Researcher: How does a small helical protein hold a surface that is greasy in one stretch, aromatic in another and acidic in a third? That is the problem posed by this target, an outer membrane protein beta-barrel domain-containing protein from Cellvibrionales. The binder is a minibinder of 64 residues.
Target: MKNSLVIAVLILLSSATQAQQYSWNYMEIGYSDYGLGKGPTFSVASHLTGNLFARANLLRNQQKTSTKPINRHFSFYTVGFQYGLLYAEAGASQYDICWYACVDYSGNLAMAGLAGGSGKLKTKIGMGAQDIMDQRWSIFEVDASYAFSDNLGISLGIMDLDELGGKMTKFGLRLRW
Starting binder: QISVAGFFALQLLFLSSADDIFEERRKRREEGEKSLSEQFVDFLFKKYGEGEDVDDPRFKVRPN

A model of the two together, with the target as the first chain:
Amino acid sequence: MKNSLVIAVLILLSSATQAQQYSWNYMEIGYSDYGLGKGPTFSVASHLTGNLFARANLLRNQQKTSTKPINRHFSFYTVGFQYGLLYAEAGASQYDICWYACVDYSGNLAMAGLAGGSGKLKTKIGMGAQDIMDQRWSIFEVDASYAFSDNLGISLGIMDLDELGGKMTKFGLRLRW
Amino acid sequence: QISVAGFFALQLLFLSSADDIFEERRKRREEGEKSLSEQFVDFLFKKYGEGEDVDDPRFKVRPN
């Protein structure tokens, strides 16, 4: 039962320790699996001023075929705001598919959710939408990172792009400052 | 201030509340419904790979 496991985890973590804010200062190189194809990812986030941050997330996916590979590019560029453990971000998205011909789309996106953690472990869960092809498509993102040192860690994540792009699983190496 | 345990509990509740949306999409995919991305690839294969004279107003293509 999920409730019993959740209660056990909460008891093990039930301490006087307060949750910490998510870190928006990092660069990440990773790898994603889109089901039909695979490829590298690149993510960067930087604190700007006060509670503001900027983020870019680039995913490249190549699906091999018997003739020519299909290339899919997802690009997200946002500015966001963190208040306590809540965050929100908005910006632009781009989506390109190329095979023998290409289709290029761009649009606006917005997301919000909960981001924070404790010690070496930070997690983010967010939901939002992007406007592509005169339609609104939901976005769901989960990210978990673990720091081996002050500057280096790993990440594991899921990004669900509704019927526009499906679900991507990714993992990466994260550098922090 | 929210405790670490409270924060993770909130995140799990957030994830659980989204479960119905994911289950509906999963059922449609199990029934063979293709994503828009997959439909586009099928369109390109028919038009350019097999040489069929097909068109789809959703896809404003340009040469590669």

Modeller: One caution covers everything below: the structures and the effects alike come out of a prediction model, and no experiment has confirmed any of them. The starting design is the first parent, and a mutant replaces it only if it ranks better.

Researcher: Take the first mutant, with two changes: alanine 5 to serine and aspartate 42 to glutamate. Ala5 is on the binder's first helix, Asp42 on its second.

Modeller: It ranks level with the parent, which stays. Ala5 rests on the target's Leu10 and Leu13, while Ser5 only grazes Ile11, Ser14 and Ser15. Residue 42 has no steady target contact in either form. Both changes are modest in size, which may be why little moves.

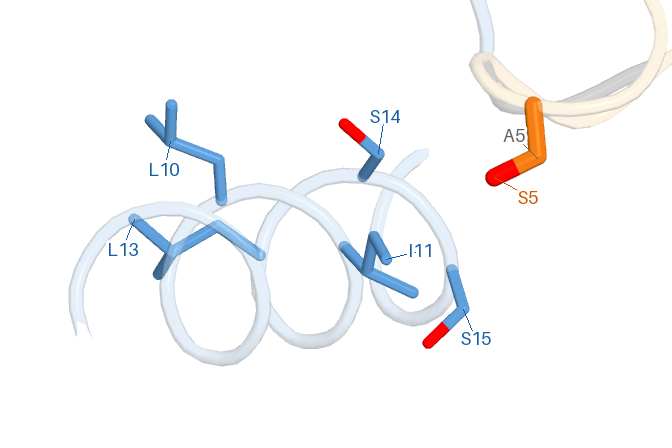
Alanine 5 to serine, with the old side chain in gray, the new one in orange and the target's Leu10, Ile11, Leu13, Ser14 and Ser15 in blue. Dashes in these pictures mark polar contacts in a single prediction; the text goes by what most predictions agree on, which may be fewer bonds.

Researcher: The next mutant combines phenylalanine 7 to arginine, glutamate 38 to tyrosine and asparagine 64 to aspartate. What happens?

Modeller: It scores far below the parent and is dropped. In the parent, Phe7 sits among the target's Ala19, Leu85, Leu114, Ala115, Gly116 and Gly117, and Asn64 hydrogen-bonds through its side chain to the backbone of Trp99. Glu38 only brushes Leu36. The mutant's placement is too uncertain to read new contacts. A charged arginine probably suits that greasy pocket badly, but the three changes are not separated.

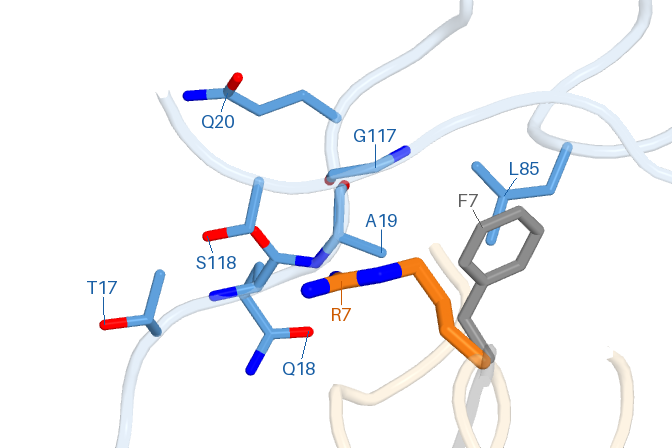
Phenylalanine 7 to arginine, with the mutant laid onto the earlier pose, near the target's Thr17, Gln18, Ala19, Gln20, Leu85, Gly117 and Ser118.

Researcher: At the binder's leading end, glutamine 1 becomes histidine and serine 3 becomes glycine.

Modeller: This mutant ranks worse, so the parent stays. Gln1 lies against the target's Gln18, and Ser3 lightly touches Thr17, Gln18 and Ala19. The model gives no trustworthy pose for the mutant, so the contacts cannot say which change matters. Glycine's extra flexibility is one possible cause.

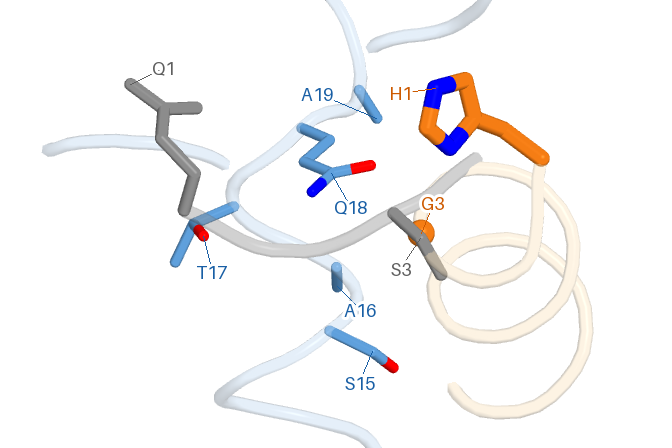
Glutamine 1 to histidine and serine 3 to glycine, beside the target's Ser15, Ala16, Thr17, Gln18 and Ala19.

Researcher: What about arginine 25 to serine, serine 35 to histidine and valine 41 to glutamate, all in one mutant?

Modeller: It scores about the same, and the parent is kept. Arg25 forms salt bridges with the target's Asp160 and Asp162; Ser25 keeps only a hydrogen bond to Asp162 and touches Glu163. His35 stays against Glu163, as Ser35 does. Val41 gives up Ile70, but Glu41 gains a salt bridge with Arg72 and contact with Trp99. The new charge pair may offset the lost ones.

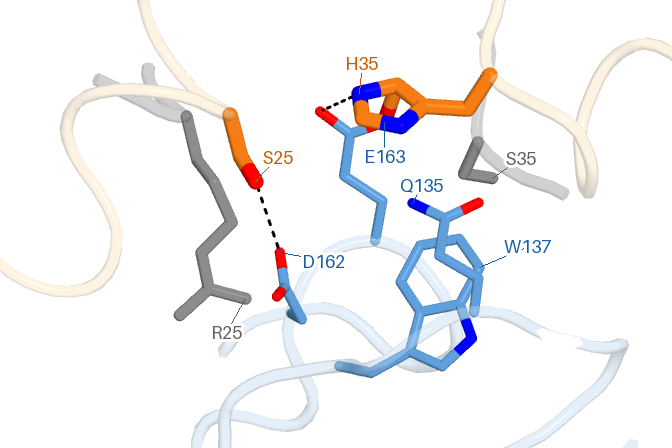
Arginine 25 to serine and serine 35 to histidine, with the old binder laid onto the new pose, near the target's Gln135, Trp137, Asp162 and Glu163.

Researcher: Two changes on the first helix come next: phenylalanine 14 to isoleucine and alanine 18 to tryptophan.

Modeller: This mutant is predicted to bind better and becomes the parent. Ile14 keeps the target's Ile125 but loses the contacts Phe14 has with Leu114, Gly126 and Met127. Ala18 barely reaches Met127 and Phe140, whereas Trp18 packs firmly against Phe140. The larger aromatic surface at 18 plausibly helps, though the two changes arrive together.

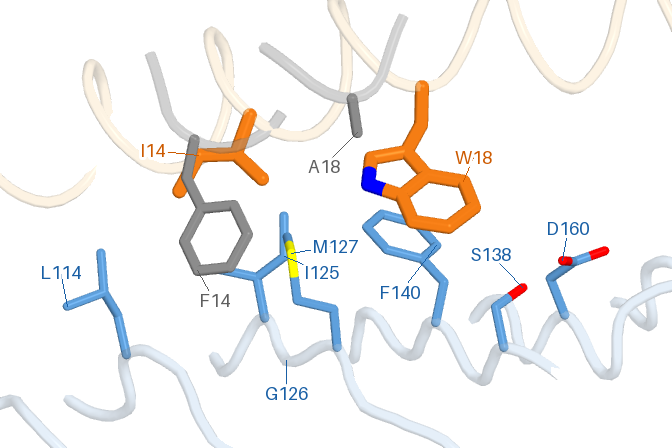
Phenylalanine 14 to isoleucine and alanine 18 to tryptophan, near the target's Leu114, Ile125, Gly126, Met127, Ser138, Phe140 and Asp160.

Researcher: On that parent, phenylalanine 8 changes to tyrosine and phenylalanine 40 to valine.

Modeller: The pair is predicted to strengthen binding, and this mutant is the new parent. Tyr8 keeps Phe8's contacts with the target's Gly117, Leu121 and Thr123, and its side chain adds hydrogen bonds to the backbone of Ser118 and Leu121. Val40, on the second helix, still meets Ile97 and Val103. Tyrosine's added polar group is a likely contributor, but neither change is tested alone.

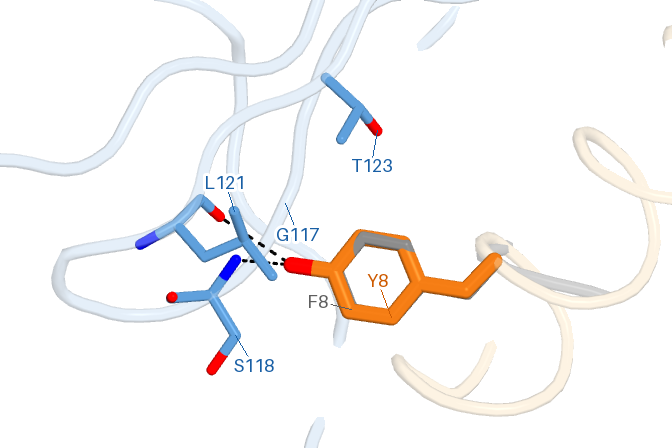
Phenylalanine 8 to tyrosine, beside the target's Gly117, Ser118, Leu121 and Thr123.

Researcher: Then glutamine 11 to asparagine, with lysine 60 to glutamate in the closing loop?

Modeller: No real difference in rank, so the parent stands. Asn11 retains the hydrogen bond to the target's Thr123 and the contact with Ile125, losing only some packing on Thr123. Residue 60 pairs backbone to backbone with Asp104 in both forms. That pairing does not use the side chain, which may explain why reversing the charge is tolerated.

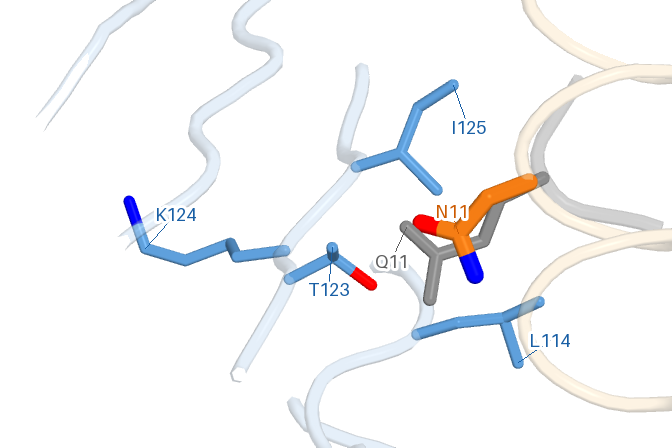
Glutamine 11 to asparagine, near the target's Leu114, Thr123, Lys124 and Ile125.

Researcher: The following mutant has arginine 25 to proline, leucine 44 to arginine and tyrosine 48 to glutamate.

Modeller: It ranks far worse, and the parent is unchanged. Leu44 nestles against the target's Ile97, Ala101 and Val103, Tyr48 against Tyr100 and Ala101, and Arg25 pairs with Asp160 and Asp162. The mutant has no dependable pose. Charges placed in a greasy patch are a plausible cause, but so is proline's tendency to break a helix.

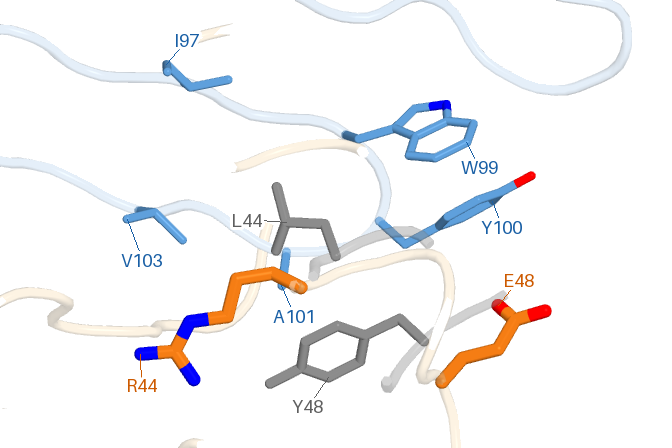
Leucine 44 to arginine and tyrosine 48 to glutamate, near the target's Ile97, Trp99, Tyr100, Ala101 and Val103.

Researcher: Glutamine 1 to histidine appears again, now with phenylalanine 45 to methionine.

Modeller: The mutant scores on a par with the parent, which is retained. His1 stays on the target's Gln18 and gains a hydrogen bond to it. Met45 keeps Phe45's contact with Trp99 and adds Thr65. One bulky nonpolar side chain replaces another at 45, so a small effect is reasonable.

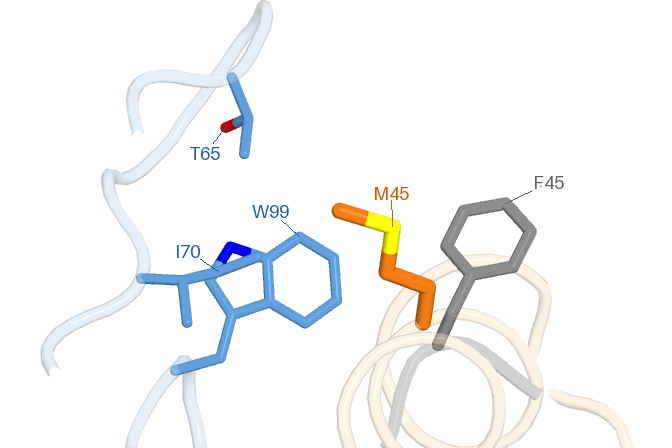
Phenylalanine 45 to methionine, near the target's Thr65, Ile70 and Trp99.

Researcher: And arginine 25 to tyrosine with leucine 44 to alanine?

Modeller: This one is predicted to weaken binding, and the parent remains. Tyr25 only skims the target's Ser138, so the salt bridges with Asp160 and Asp162 are gone. Ala44 lightly touches Tyr100 and leaves Ile97, Ala101 and Val103. Alanine is probably too small to fill leucine's place, though the lost charge at 25 may also count.

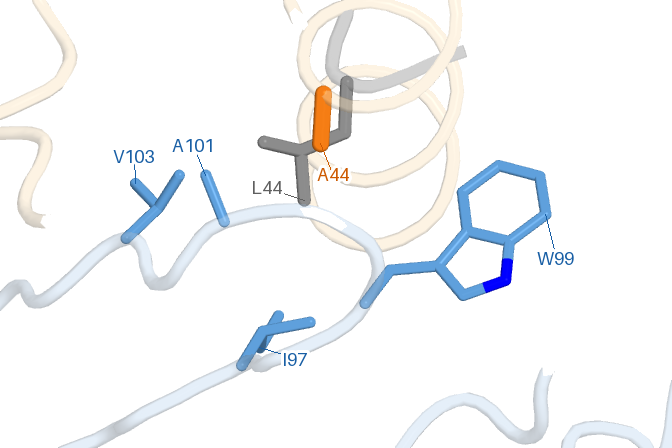
Leucine 44 to alanine, near the target's Ile97, Trp99, Ala101 and Val103.

Researcher: Next, glutamate 38 to phenylalanine and arginine 58 to glutamine.

Modeller: The mutant ranks below the parent and is not carried forward. Phe38 finds no steady partner, where Glu38 at least grazes the target's Leu36. Gln58 touches Met133 as lightly as Arg58 does. Elsewhere, the binder's Phe22 loses Phe140, Asp160 and Lys167; the contacts do not show why.

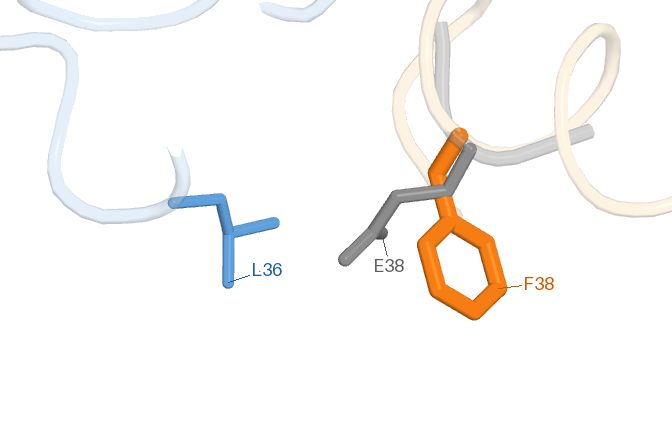
Glutamate 38 to phenylalanine, near the target's Leu36.

Researcher: Three changes follow on the first helix: alanine 9 to tyrosine, glutamine 11 to histidine and phenylalanine 22 to tyrosine.

Modeller: Together they rank better, and this mutant becomes the parent. Tyr9 only brushes the target's Ile11, where Ala9 has no steady contact. His11 keeps the hydrogen bond to Thr123 and the contact with Ile125, and adds Ile7 and Leu114. Tyr22 holds Lys167 but gives up Phe140 and Asp160. The broader contact at 11 may help most, but nothing isolates it.

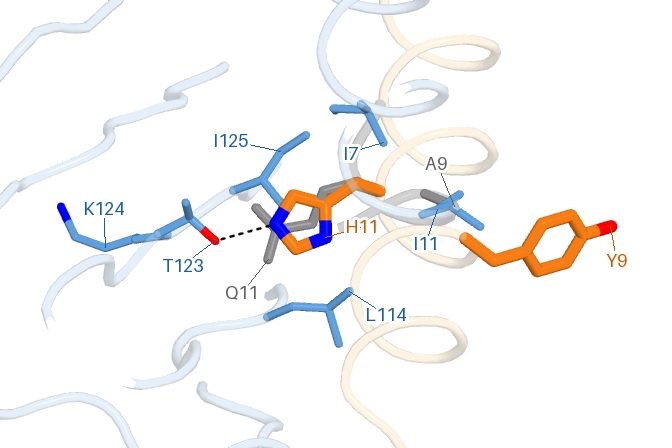
Alanine 9 to tyrosine and glutamine 11 to histidine, near the target's Ile7, Ile11, Leu114, Thr123, Lys124 and Ile125.

Researcher: In the closing loop, arginine 58 changes to leucine and phenylalanine 59 to tyrosine.

Modeller: That mutant is predicted to bind worse, so the parent holds. Leu58 still makes only faint contact, with the target's Met133 and Asp134, and Tyr59 keeps Val103 and Met133. A few contacts slip away on the helices, such as His11 with Ile7. The local contacts do not explain the drop.

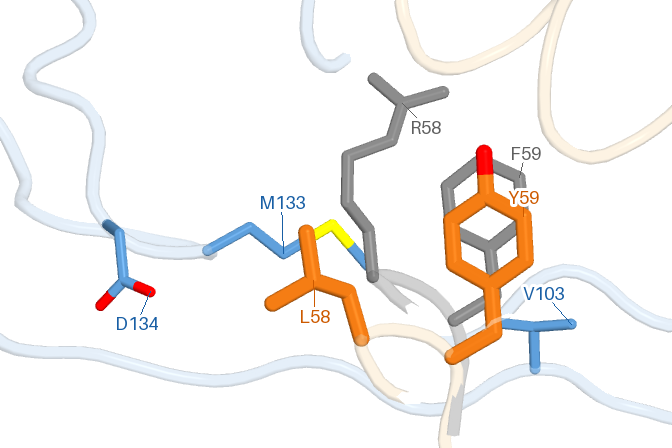
Arginine 58 to leucine and phenylalanine 59 to tyrosine, near the target's Val103, Met133 and Asp134.

Researcher: How does phenylalanine 45 to leucine do alongside arginine 62 to valine?

Modeller: It ranks about even, and the parent stays. Leu45 keeps the target's Trp99 but loses Tyr100. Val62 forfeits the salt bridges with Asp96 and Asp104, yet its backbone pairing with Cys102 survives. That shared pairing may cushion the loss of charge.

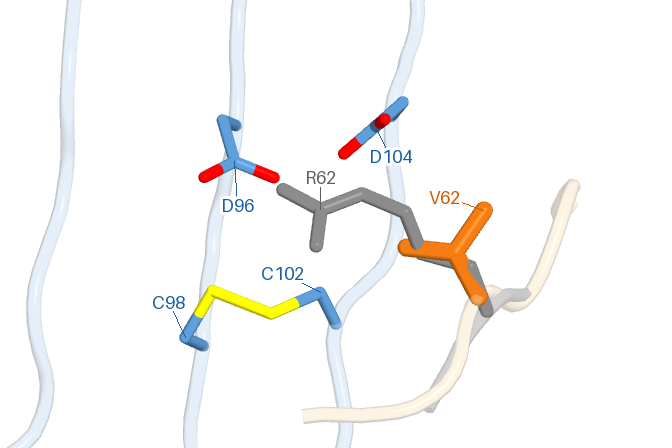
Arginine 62 to valine, near the target's Asp96, Cys98, Cys102 and Asp104.

Researcher: Another mutant joins alanine 5 to serine, tryptophan 18 to serine and tyrosine 22 to phenylalanine.

Modeller: It scores below the parent and is set aside. Trp18 packs against the target's Met127, Phe140, Asp160 and Lys167 and hydrogen-bonds to Asp160; Ser18 keeps only Met127. Phe22 trades Lys167 for Phe140, and Ser5 gains a hydrogen bond to the backbone of Ile11. Losing tryptophan's bulk is the likeliest cause, though not an isolated one.

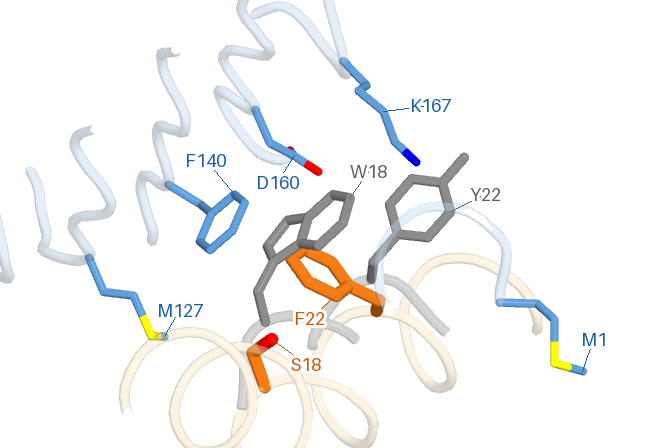
Tryptophan 18 to serine and tyrosine 22 to phenylalanine, near the target's Met1, Met127, Phe140, Asp160 and Lys167.

Researcher: Which design ends up on top?

Modeller: The mutant with Tyr9, His11 and Tyr22, which also carries Tyr8, Ile14, Trp18 and Val40 from earlier parents. It ranks far better than the starting design.
Final binder: QISVAGFYYLHLLILSSWDDIYEERRKRREEGEKSLSEQVVDFLFKKYGEGEDVDDPRFKVRPN

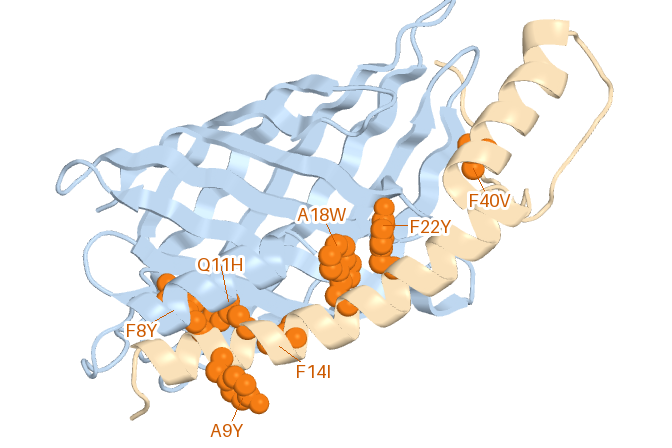
The whole final complex, with the target in pale blue, the binder in pale orange and the side chains that differ from the start as orange spheres.

Researcher: So what does this target want from a binder?

Modeller: The predictions favor a first helix with nonpolar or aromatic side chains facing the target's greasy stretch: Phe7 in its pocket, Ile14 by Ile125 and a large aromatic at 18 against Phe140. Tyrosine at 8 and histidine at 11 add hydrogen bonds without giving up packing, though both come in with other changes.

On the second helix, Leu44 looks important: both mutants that replace it rank worse, though each also alters Arg25. Position 45 is more forgiving, accepting methionine or leucine near Trp99, and valine serves at 40. Arg25 and Arg62 suit their acidic neighbours, yet each can be replaced in some combinations without a clear loss.

The combinations to be wary of put charge at 7, or at 44 and 48, or shrink 44 or 18. Changes at 38 and 58 also deserve caution, since the mutants carrying them rank worse for reasons the contacts leave unclear.